The target was the 3-hydroxyacyl-[acyl-carrier-protein] dehydratase FabZ from Posidoniimonas.

Target sequence: MSSEEITNAIPHRPPFLLIDEVTERGENTITCTKTFSGDEFWFAGHYPDFPIMPGVLLCEGAMQAGAVMLSGMLGSETDGKVPVATRANNVQFRQMVRPGDTVEYTVELTERLADAFFMKAKVTNITAGRLACRFEFACTLAEPQ

Starting minibinder: ETIEVTDIEMATGYAFLKLAFKEGLSPAIIDLNMELVPNDDGTYTMTIEYKALKDPDSDEWEEKTATFKIKN

Structure prediction before any mutation:
């Protein structure tokens, strides 16, 4: 998957586009990757002598991957609406993600109720070979501005 | 604590970024739960419940809530 397909699916752009590419897509799943170079602006403040990814931004990256999955899954069915993350729950942070690390976002659609979509998300630090984050979230279709 | 966005899809990322810096150099946020609810006036309210360390040297977690008003 090219970065153009990602930027066509979601409005997020650098510096706040937290996925580089889609590496795998199933019927109800998506896998995306991101390498954090260390040039990202938040590392200067988080933390000056100990740069690590803020855990909540790993969650954001996974939710961006989920939005790409839903965009591809729904196509024109959305009638111009966009998936908006409306809940995030049971967030578990494990292994740190440091400058130079590559993460893998794995998102699975577990349930759909009308315009509400429920997902499980896993963020794996594949450089370290360890789980970085796991949580559940929901998206709802909303009118764009 | 008002976040203005041109695309509502951006609201969660901006709120999470603000939360990350609000906790400063505190090492951890855990047990995070977020909800985004539309208001009658076309705005949204985002509520984030979480735990953060009371201070850098503490073993104790403090329960916290952050609330953002989202204008689209």
């Amino acid at each position: 998957m090219s970065s153009e397909e990602i930027t066509n699916a979601i409005p997020h752009r650098p510096p706040f586009l937290l996925i580089d590419e889609v590496t795998e897509r199933g019927e109800n799943t998506i896998t995306c990757t991101k390498t954090f170079s260390g040039d990202e602006f938040w590392f200067a403040g988080h933390y000056p002598d100990f740069p690590i990814m803020p855990g909540v931004l790993l969650c954001e990256g996974a939710m961006q991957a989920g939005a790409v999955m839903l965009s591809g899954m729904l196509g024109s069915e959305t009638d111009g609406k966009v998936p908006v993350a409306t809940r995030a729950n049971n967030v578990q942070f494990r292994q740190m993600v440091r400058p130079g690390d590559t993460v893998e976002y794995t998102v699975e659609l577990t349930e759909r109720l009308a315009d509400a979509f429920f997902m499980k998300a896993k963020v794996t630090n594949i450089t370290a070979g360890r789980l970085a984050c796991r949580f559940e979230f929901a998206c709802t279709l909303a009118e764009p501005q | 604590e008002t976040i203005e966005v041109t695309d509502i899809e951006m609201a969660t990322g901006y709120a999470f970024l603000k939360l990350a810096f609000k906790e400063g150099l505190s090492p951890a946020i855990i047990d995070l739960n977020m909800e985004l609810v539309p208001n009658d006036d076309g705005t949204y309210t985002m509520t984030i419940e979480y735990k953060a360390l009371k201070d850098p040297d503490s073993d104790e977690w403090e329960e916290k809530t952050a609330t953002f008003k989202i204008k689209n």

Every structure and binding outcome described here was predicted by computer, and none was measured in the laboratory.

## Candidate 1

The swaps L25Y and S26N altered a binder loop, where L25 had rested against target Y47 and S26 had no lasting contact. Affinity was expected to stay about the same, so the starting design remained the reference, the best design so far. Tyrosine took over leucine's contact, and a new backbone hydrogen bond from N26 to target Y47 brought no evident gain.

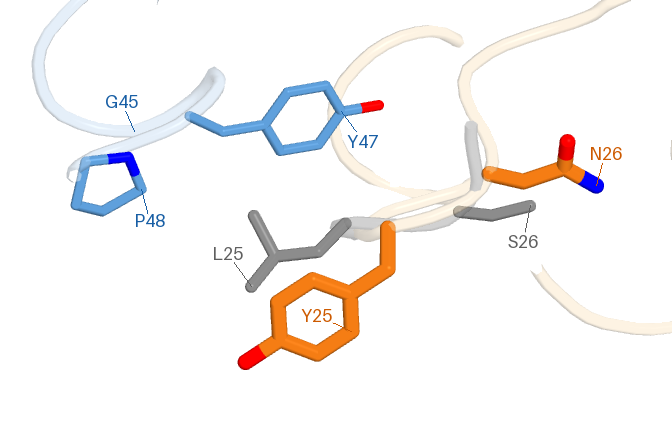
L25Y and S26N near target G45, Y47 and P48, with old side chains in gray, new ones in orange and target residues in blue. Here and below, any dashes link polar atoms that lie close in one sampled model; only those that persist from model to model count as bonds in the text.

## Candidate 2

S26N was next paired with E9Q. In the binder's first helix, E9 had lain against target P11 and V82, its backbone hydrogen-bonded to target H12. Predicted affinity hardly moved, and neither swap was kept. Q9 preserved those contacts and added a hydrogen bond to the backbone of target P83, while N26 only grazed target Y47.

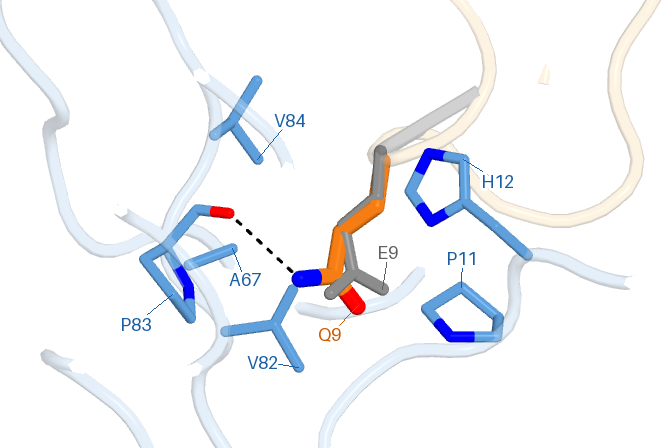
E9Q among target P11, H12, V82 and P83.

## Candidate 3

F21M replaced a helix ring that met target W42 and G45. L36D replaced a leucine in the binder's second strand that touched target T86 and paired with its backbone. Together they were expected to reduce affinity sharply and were discarded. The binder could not be placed reliably, perhaps because it had lost an aromatic contact and gained a charge on the pairing strand.

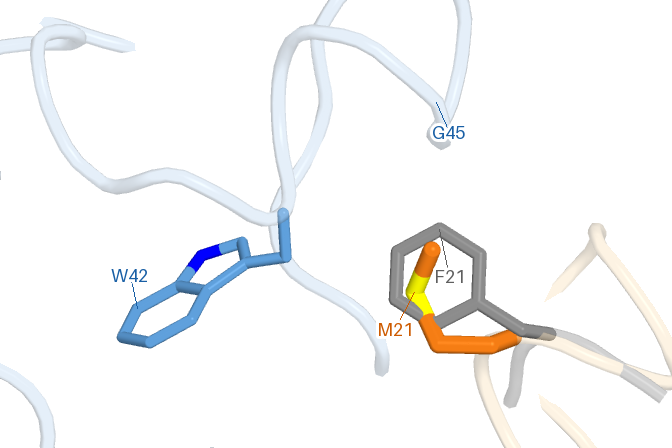
F21M beside target W42 and G45.

## Candidate 4

L17R and L32M changed a helix leucine touching target F41 and L57 and a strand leucine touching target V91. The pair was expected to reduce affinity, so the reference stood. R17 lay against target F16 and F41 but lost L57, while M32 kept target V91 and reached V56. Placing a charge in a nonpolar patch was the likelier cost.

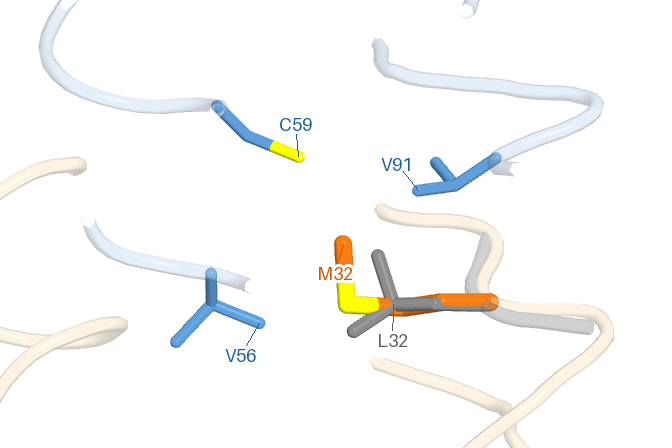
L32M with target V56, C59 and V91.

## Candidate 5

D7N, I8L and E9Q spanned the start of the binder's helix. D7 had touched target P11, I8 target V84, and E9 target P11, H12 and V82. This combination was expected to enhance affinity and became the reference.

Those contacts survived, L8 gained a backbone hydrogen bond with target P144, and Q9 again bonded to the backbone of target P83. Because E9Q had brought no gain in candidate 2, the benefit probably depended on the neighboring swaps or on all three together.

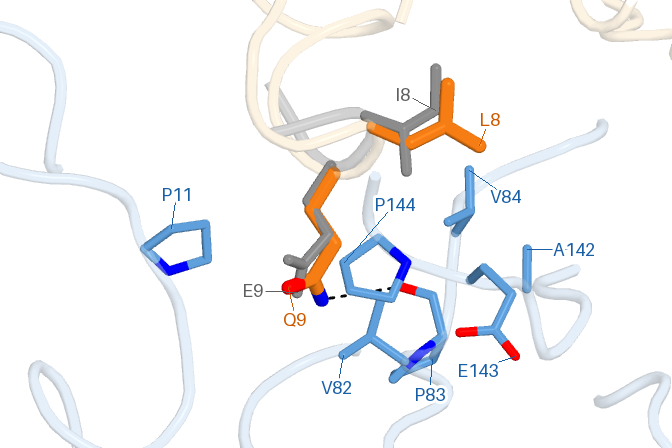
E9Q and I8L near target P11, V82, P83, V84 and P144.

## Candidate 6

G13S added a side chain where the helix backbone hydrogen-bonded to target E60. S26F enlarged a loop residue whose backbone, in the new reference, bonded to target Y47. A large drop in affinity was predicted, and both were set aside.

S13 bonded to target H12 and E60, and F26 left Y47 for target G55 and F93 through M96. Binder Q9 lost its bond to target H12. Despite the added contacts, the extra bulk may have pushed the binder out of its close fit.

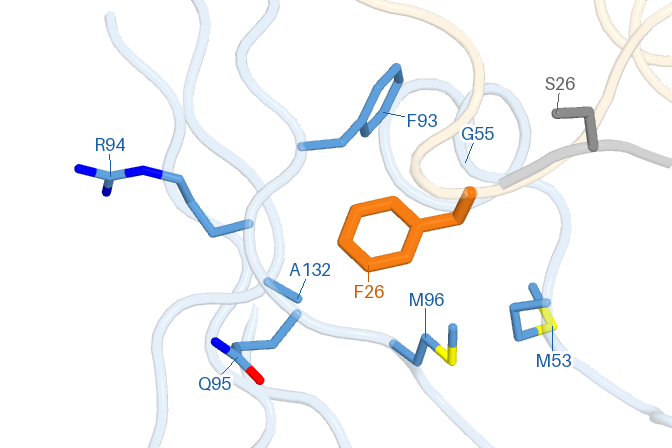
S26F near target G55 and F93 through M96, with the old binder overlaid on the new pose.

## Candidate 7

L32K changed the strand leucine on target V91, and N72P changed the binder's last residue, which touched target Q145 and bonded to the backbone of P144. These swaps were expected to reduce affinity greatly and were not retained. K32 traded V91 for a backbone bond to target N89, and P72 only brushed target Q145. Either the lost nonpolar contact or the lost terminal bond could have contributed.

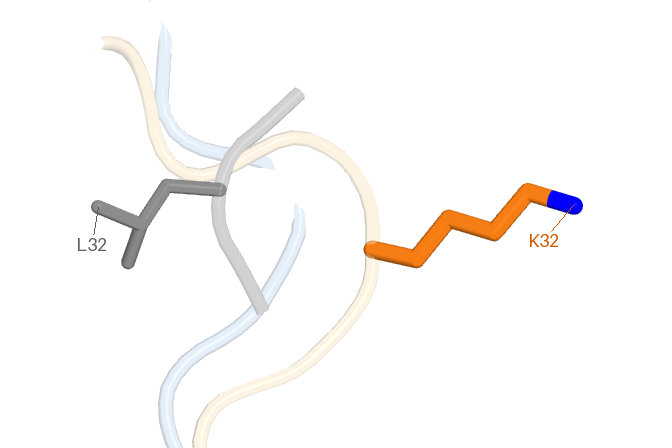
L32K, with the old binder overlaid on the new pose and no target residue near enough to draw.

## Candidate 8

L19F, P27A and M34D came together. Helix residue L19 had skimmed target V56, loop residue P27 had touched target I52, and strand residue M34 had lain along target A85 through A88, pairing with the A88 backbone. Predicted affinity fell steeply, leaving the reference unchanged. No dependable pose emerged; a short, charged aspartate was plausibly a poor substitute for methionine's long nonpolar surface.

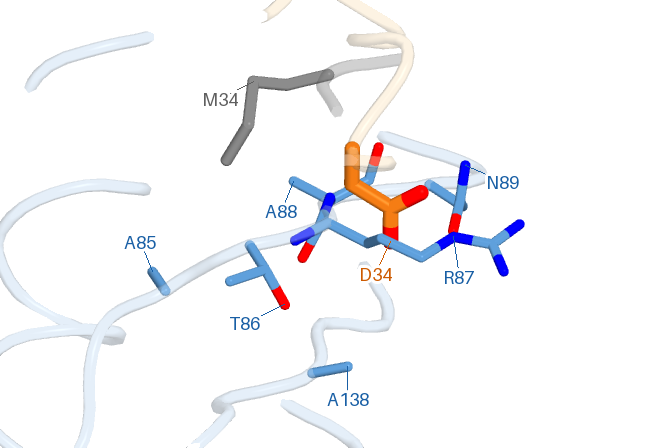
M34D beside target A85 through N89, with the variant overlaid on the earlier design's pose.

## Candidate 9

L25P altered a loop residue that touched target Y47 and made backbone bonds to H46 and Y47. N33A removed a strand side chain hydrogen-bonded to target N89. Little change in affinity was expected, and the reference stayed. P25 still touched target Y47, but the hydrogen bonds at both positions disappeared, suggesting that they contributed little.

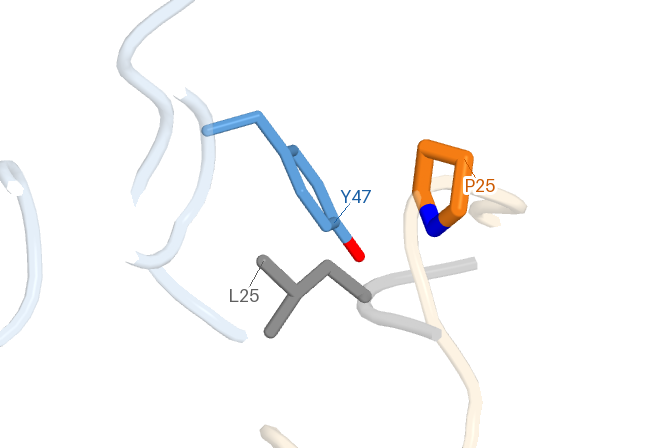
L25P beside target Y47, with the old binder overlaid on the new pose.

## Candidate 10

The next swaps were T12W, I29Q and L36N. Helix residue T12 had met target M63 and bonded to the A85 backbone, loop residue I29 had grazed target F93, and L36 had paired with target T86. The set was expected to reduce affinity severely and was dropped. The complex could not be modelled with confidence. Tryptophan may have been too large for threonine's space, and position 36 had again turned polar.

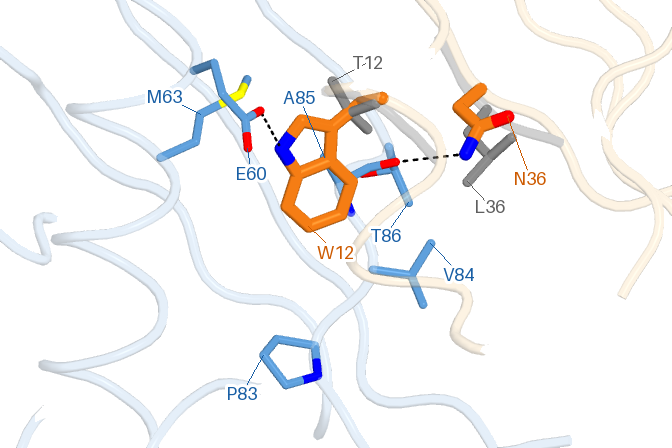
T12W and L36N near target E60, M63, A85 and T86.

## Candidate 11

L17E changed the helix leucine on target F41 and L57, while G24V changed a loop glycine in slight contact with target Y47. Much weaker binding was predicted, and neither was carried forward. No trustworthy pose was found. As with L17R, a charge probably suited the nonpolar patch poorly, though valine could also have strained the loop.

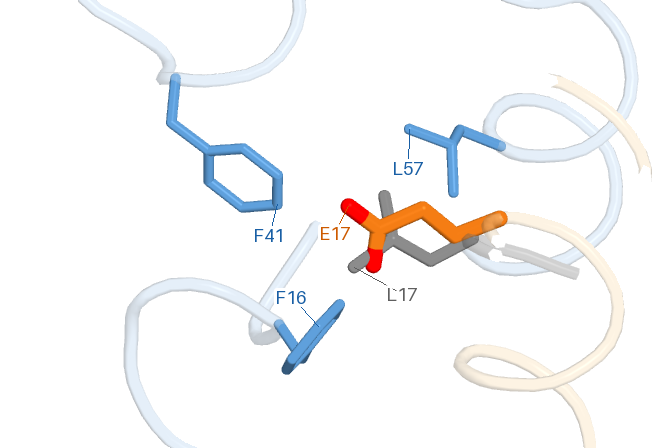
L17E with target F16, F41 and L57.

## Candidate 12

L25I altered the loop leucine at target H46 and Y47, and M34R the methionine along target A85 through A88. This candidate was expected to reduce affinity substantially, so the reference held.

I25 kept only a backbone bond to target Y47. R34 bonded to the backbone of target A85 and T86 but lost methionine's packing, and the binder's helix lost contact with target P11, L57 and C59. Since position 25 had tolerated tyrosine and proline, arginine was the likelier cause.

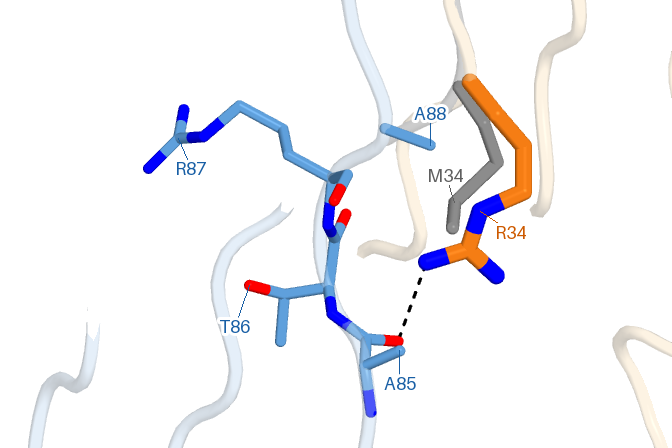
M34R along target A85 through A88.

## Candidate 13

Q9L, M10N and L32N were combined. Q9 had touched target P11 and V82 and bonded to H12 and P83, M10 had met target P11 and H12, and L32 had covered target V91. Expected affinity declined sharply, and the swaps were discarded. The binder's position became uncertain, possibly because Q9's hydrogen-bonding side chain and the nonpolar side chains at 10 and 32 were removed at once.

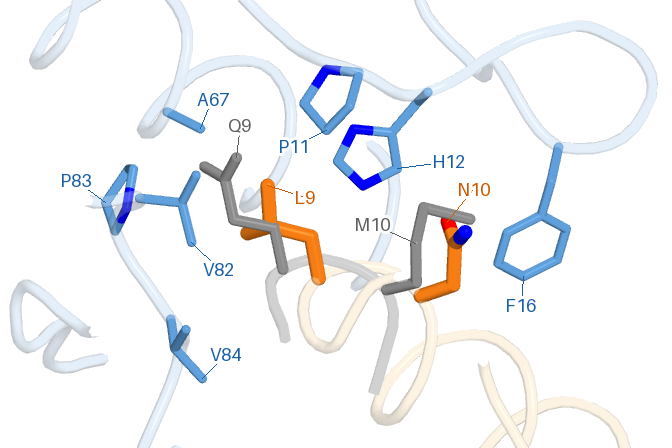
Q9L and M10N near target P11, H12, V82 and P83.

## Candidate 14

S26A and P27F changed loop residues that had, respectively, made a backbone bond to target Y47 and touched target I52. Affinity was expected to be essentially unchanged, and the reference remained. A26 kept the bond, which needed no serine side chain. F27 found no lasting partner, so the I52 contact seemed dispensable.

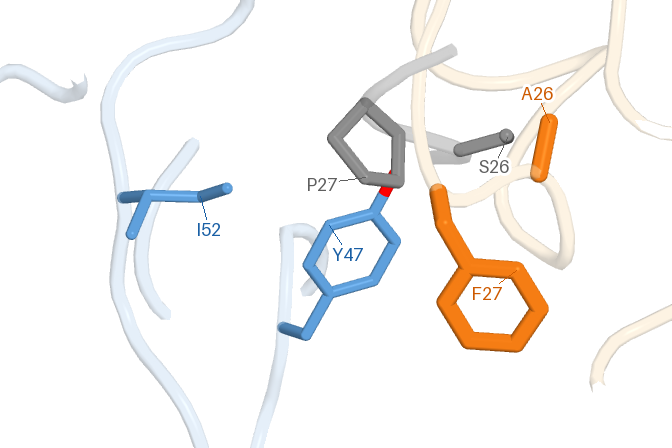
S26A and P27F near target Y47 and I52.

## Candidate 15

Y14K replaced a helix tyrosine lying on target F16, and D31E lengthened a strand residue that grazed target V91. The pair was expected to enhance affinity and was adopted as the reference.

K14 made no steady contact, and E31 only brushed target V91 and F93. Elsewhere, binder M10 met target F16, T12 bonded to target E60, and L32 paired with the backbone of target V91, although M34 lost target A85. The gain may have come from this resettling, and neither swap could be credited alone.

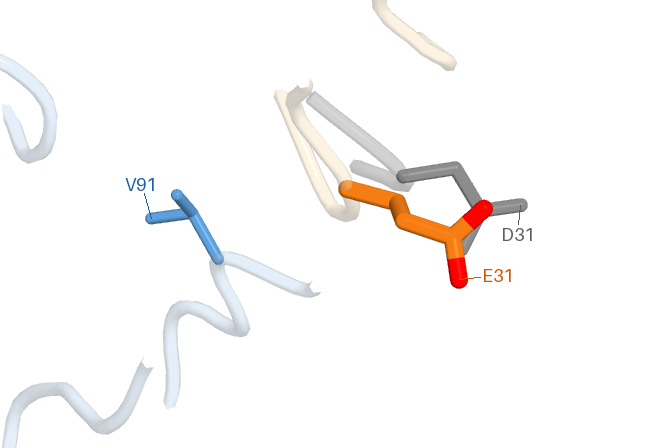
D31E beside target V91.

## Candidate 16

Q9K, F16W and S26A followed. Q9 had bonded to target H12 and P83, the binder's helix residue F16 had nestled against target V56, C59, E60 and M63, and S26 had bonded to target Y47. A large loss of affinity was predicted, and none was kept.

K9 lost glutamine's hydrogen bonds, W16 gave up target C59 and M63 while reaching A88, and binder L8 lost its bond to target P144. S26A had been tolerated before, which pointed to the lysine, the larger ring or both.

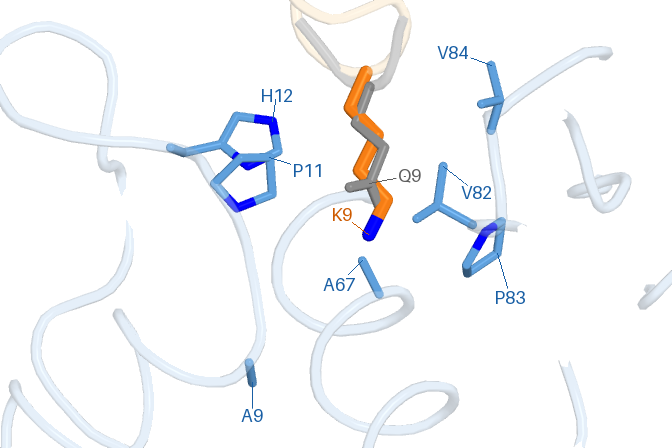
Q9K among target P11, H12, V82 and P83.

## Candidate 17

T6E and L25Y changed separate binder loops. T6 had skimmed target P144 and Q145, and L25 had no steady contact in this reference. The swaps were expected to enhance affinity, and both were carried forward. E6 stayed in slight contact with the same residues, and Y25 grazed target Y47 and P48. These faint contacts did not explain the gain, and L25Y had brought none in candidate 1.

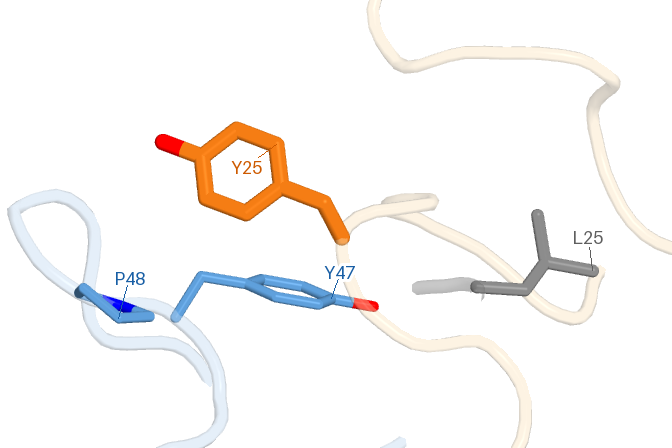
L25Y near target Y47 and P48, with the old binder overlaid on the new pose.

## Candidate 18

P56I, in a binder loop, and T67V, in its fourth strand, replaced residues with no lasting target contact. Predicted affinity stayed about level, so the reference was retained. I56 reached target Y47 and F50, while V67 still had no partner. Extra contact at this edge apparently added little.

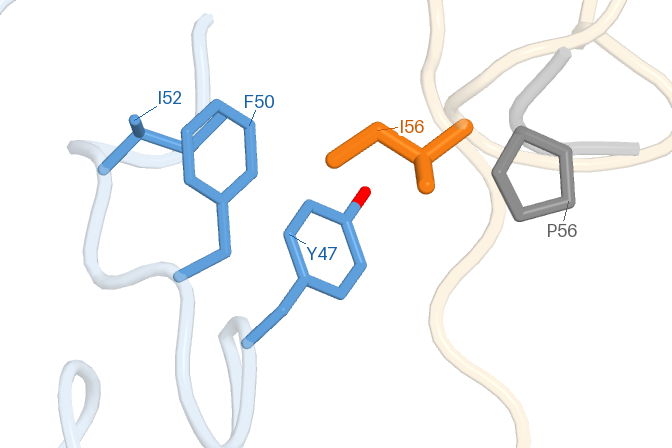
P56I near target Y47, F50 and I52.

## Candidate 19

Q9M, M10E and I30L altered the glutamine bonded to target H12 and P83, the methionine on target H12 and F16, and a strand residue paired with target F93. They were expected to reduce affinity and were not adopted.

L30 preserved the pairing. M9 touched more of the target but lost the P83 hydrogen bond, and E10 left target F16 and only brushed H12. The two helix swaps were therefore the likelier source of the loss.

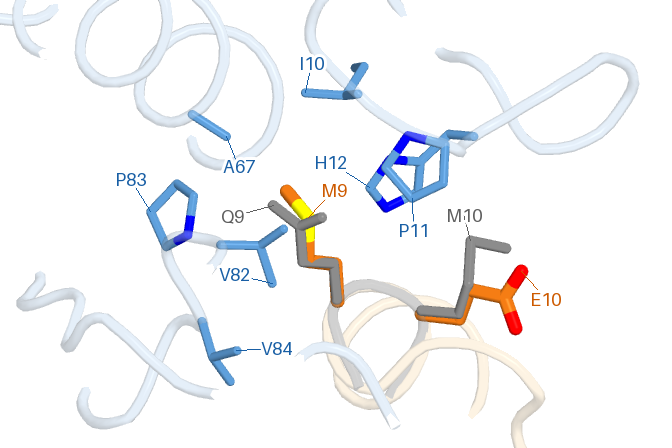
Q9M and M10E near target I10, P11, H12, V82 and P83.

## The final design

Candidate 17 was the best overall, carrying T6E, D7N, I8L, E9Q, Y14K, L25Y and D31E. Its interface was modelled with confidence, and it was expected to enhance affinity greatly over the start.

Final sequence: ETIEVENLQMATGKAFLKLAFKEGYSPAIIELNMELVPNDDGTYTMTIEYKALKDPDSDEWEEKTATFKIKN

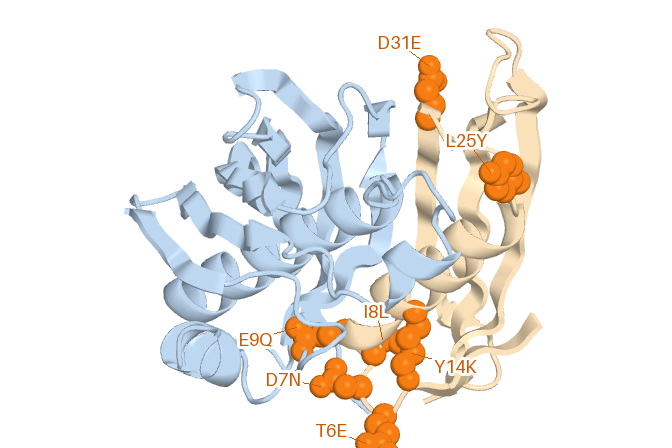
The final complex, with the target in pale blue, the binder in pale orange and side chains that differ from the start as orange spheres.

## What the predictions favored

The predictions favored a binder that held FabZ with a helix and a strand, though grouped swaps left each position's role an inference. The helix did best with L8 on target V84, Q9 bonded to the target P83 backbone, and M10 on target H12 and F16. Small T12 and G13 sat against target E60. Phenylalanine at binder position 16 fitted target V56, C59 and M63, leucine at 17 covered target F41, and phenylalanine at 21 met target W42.

On the strand, binder I30, L32, M34 and L36 paired with the backbone of target F93, V91, A88 and T86, respectively, and nonpolar side chains were favored at all four.

Candidates with charged or polar residues at binder positions 10, 17, 32, 34 or 36, or with more bulk at 12, 13 or 16, consistently lost predicted affinity, even when new hydrogen bonds appeared. Positions 25, 27 and 33 were more forgiving, as was 26 with a small side chain. The predicted gains came from swaps around the rim of the interface that left its nonpolar core intact.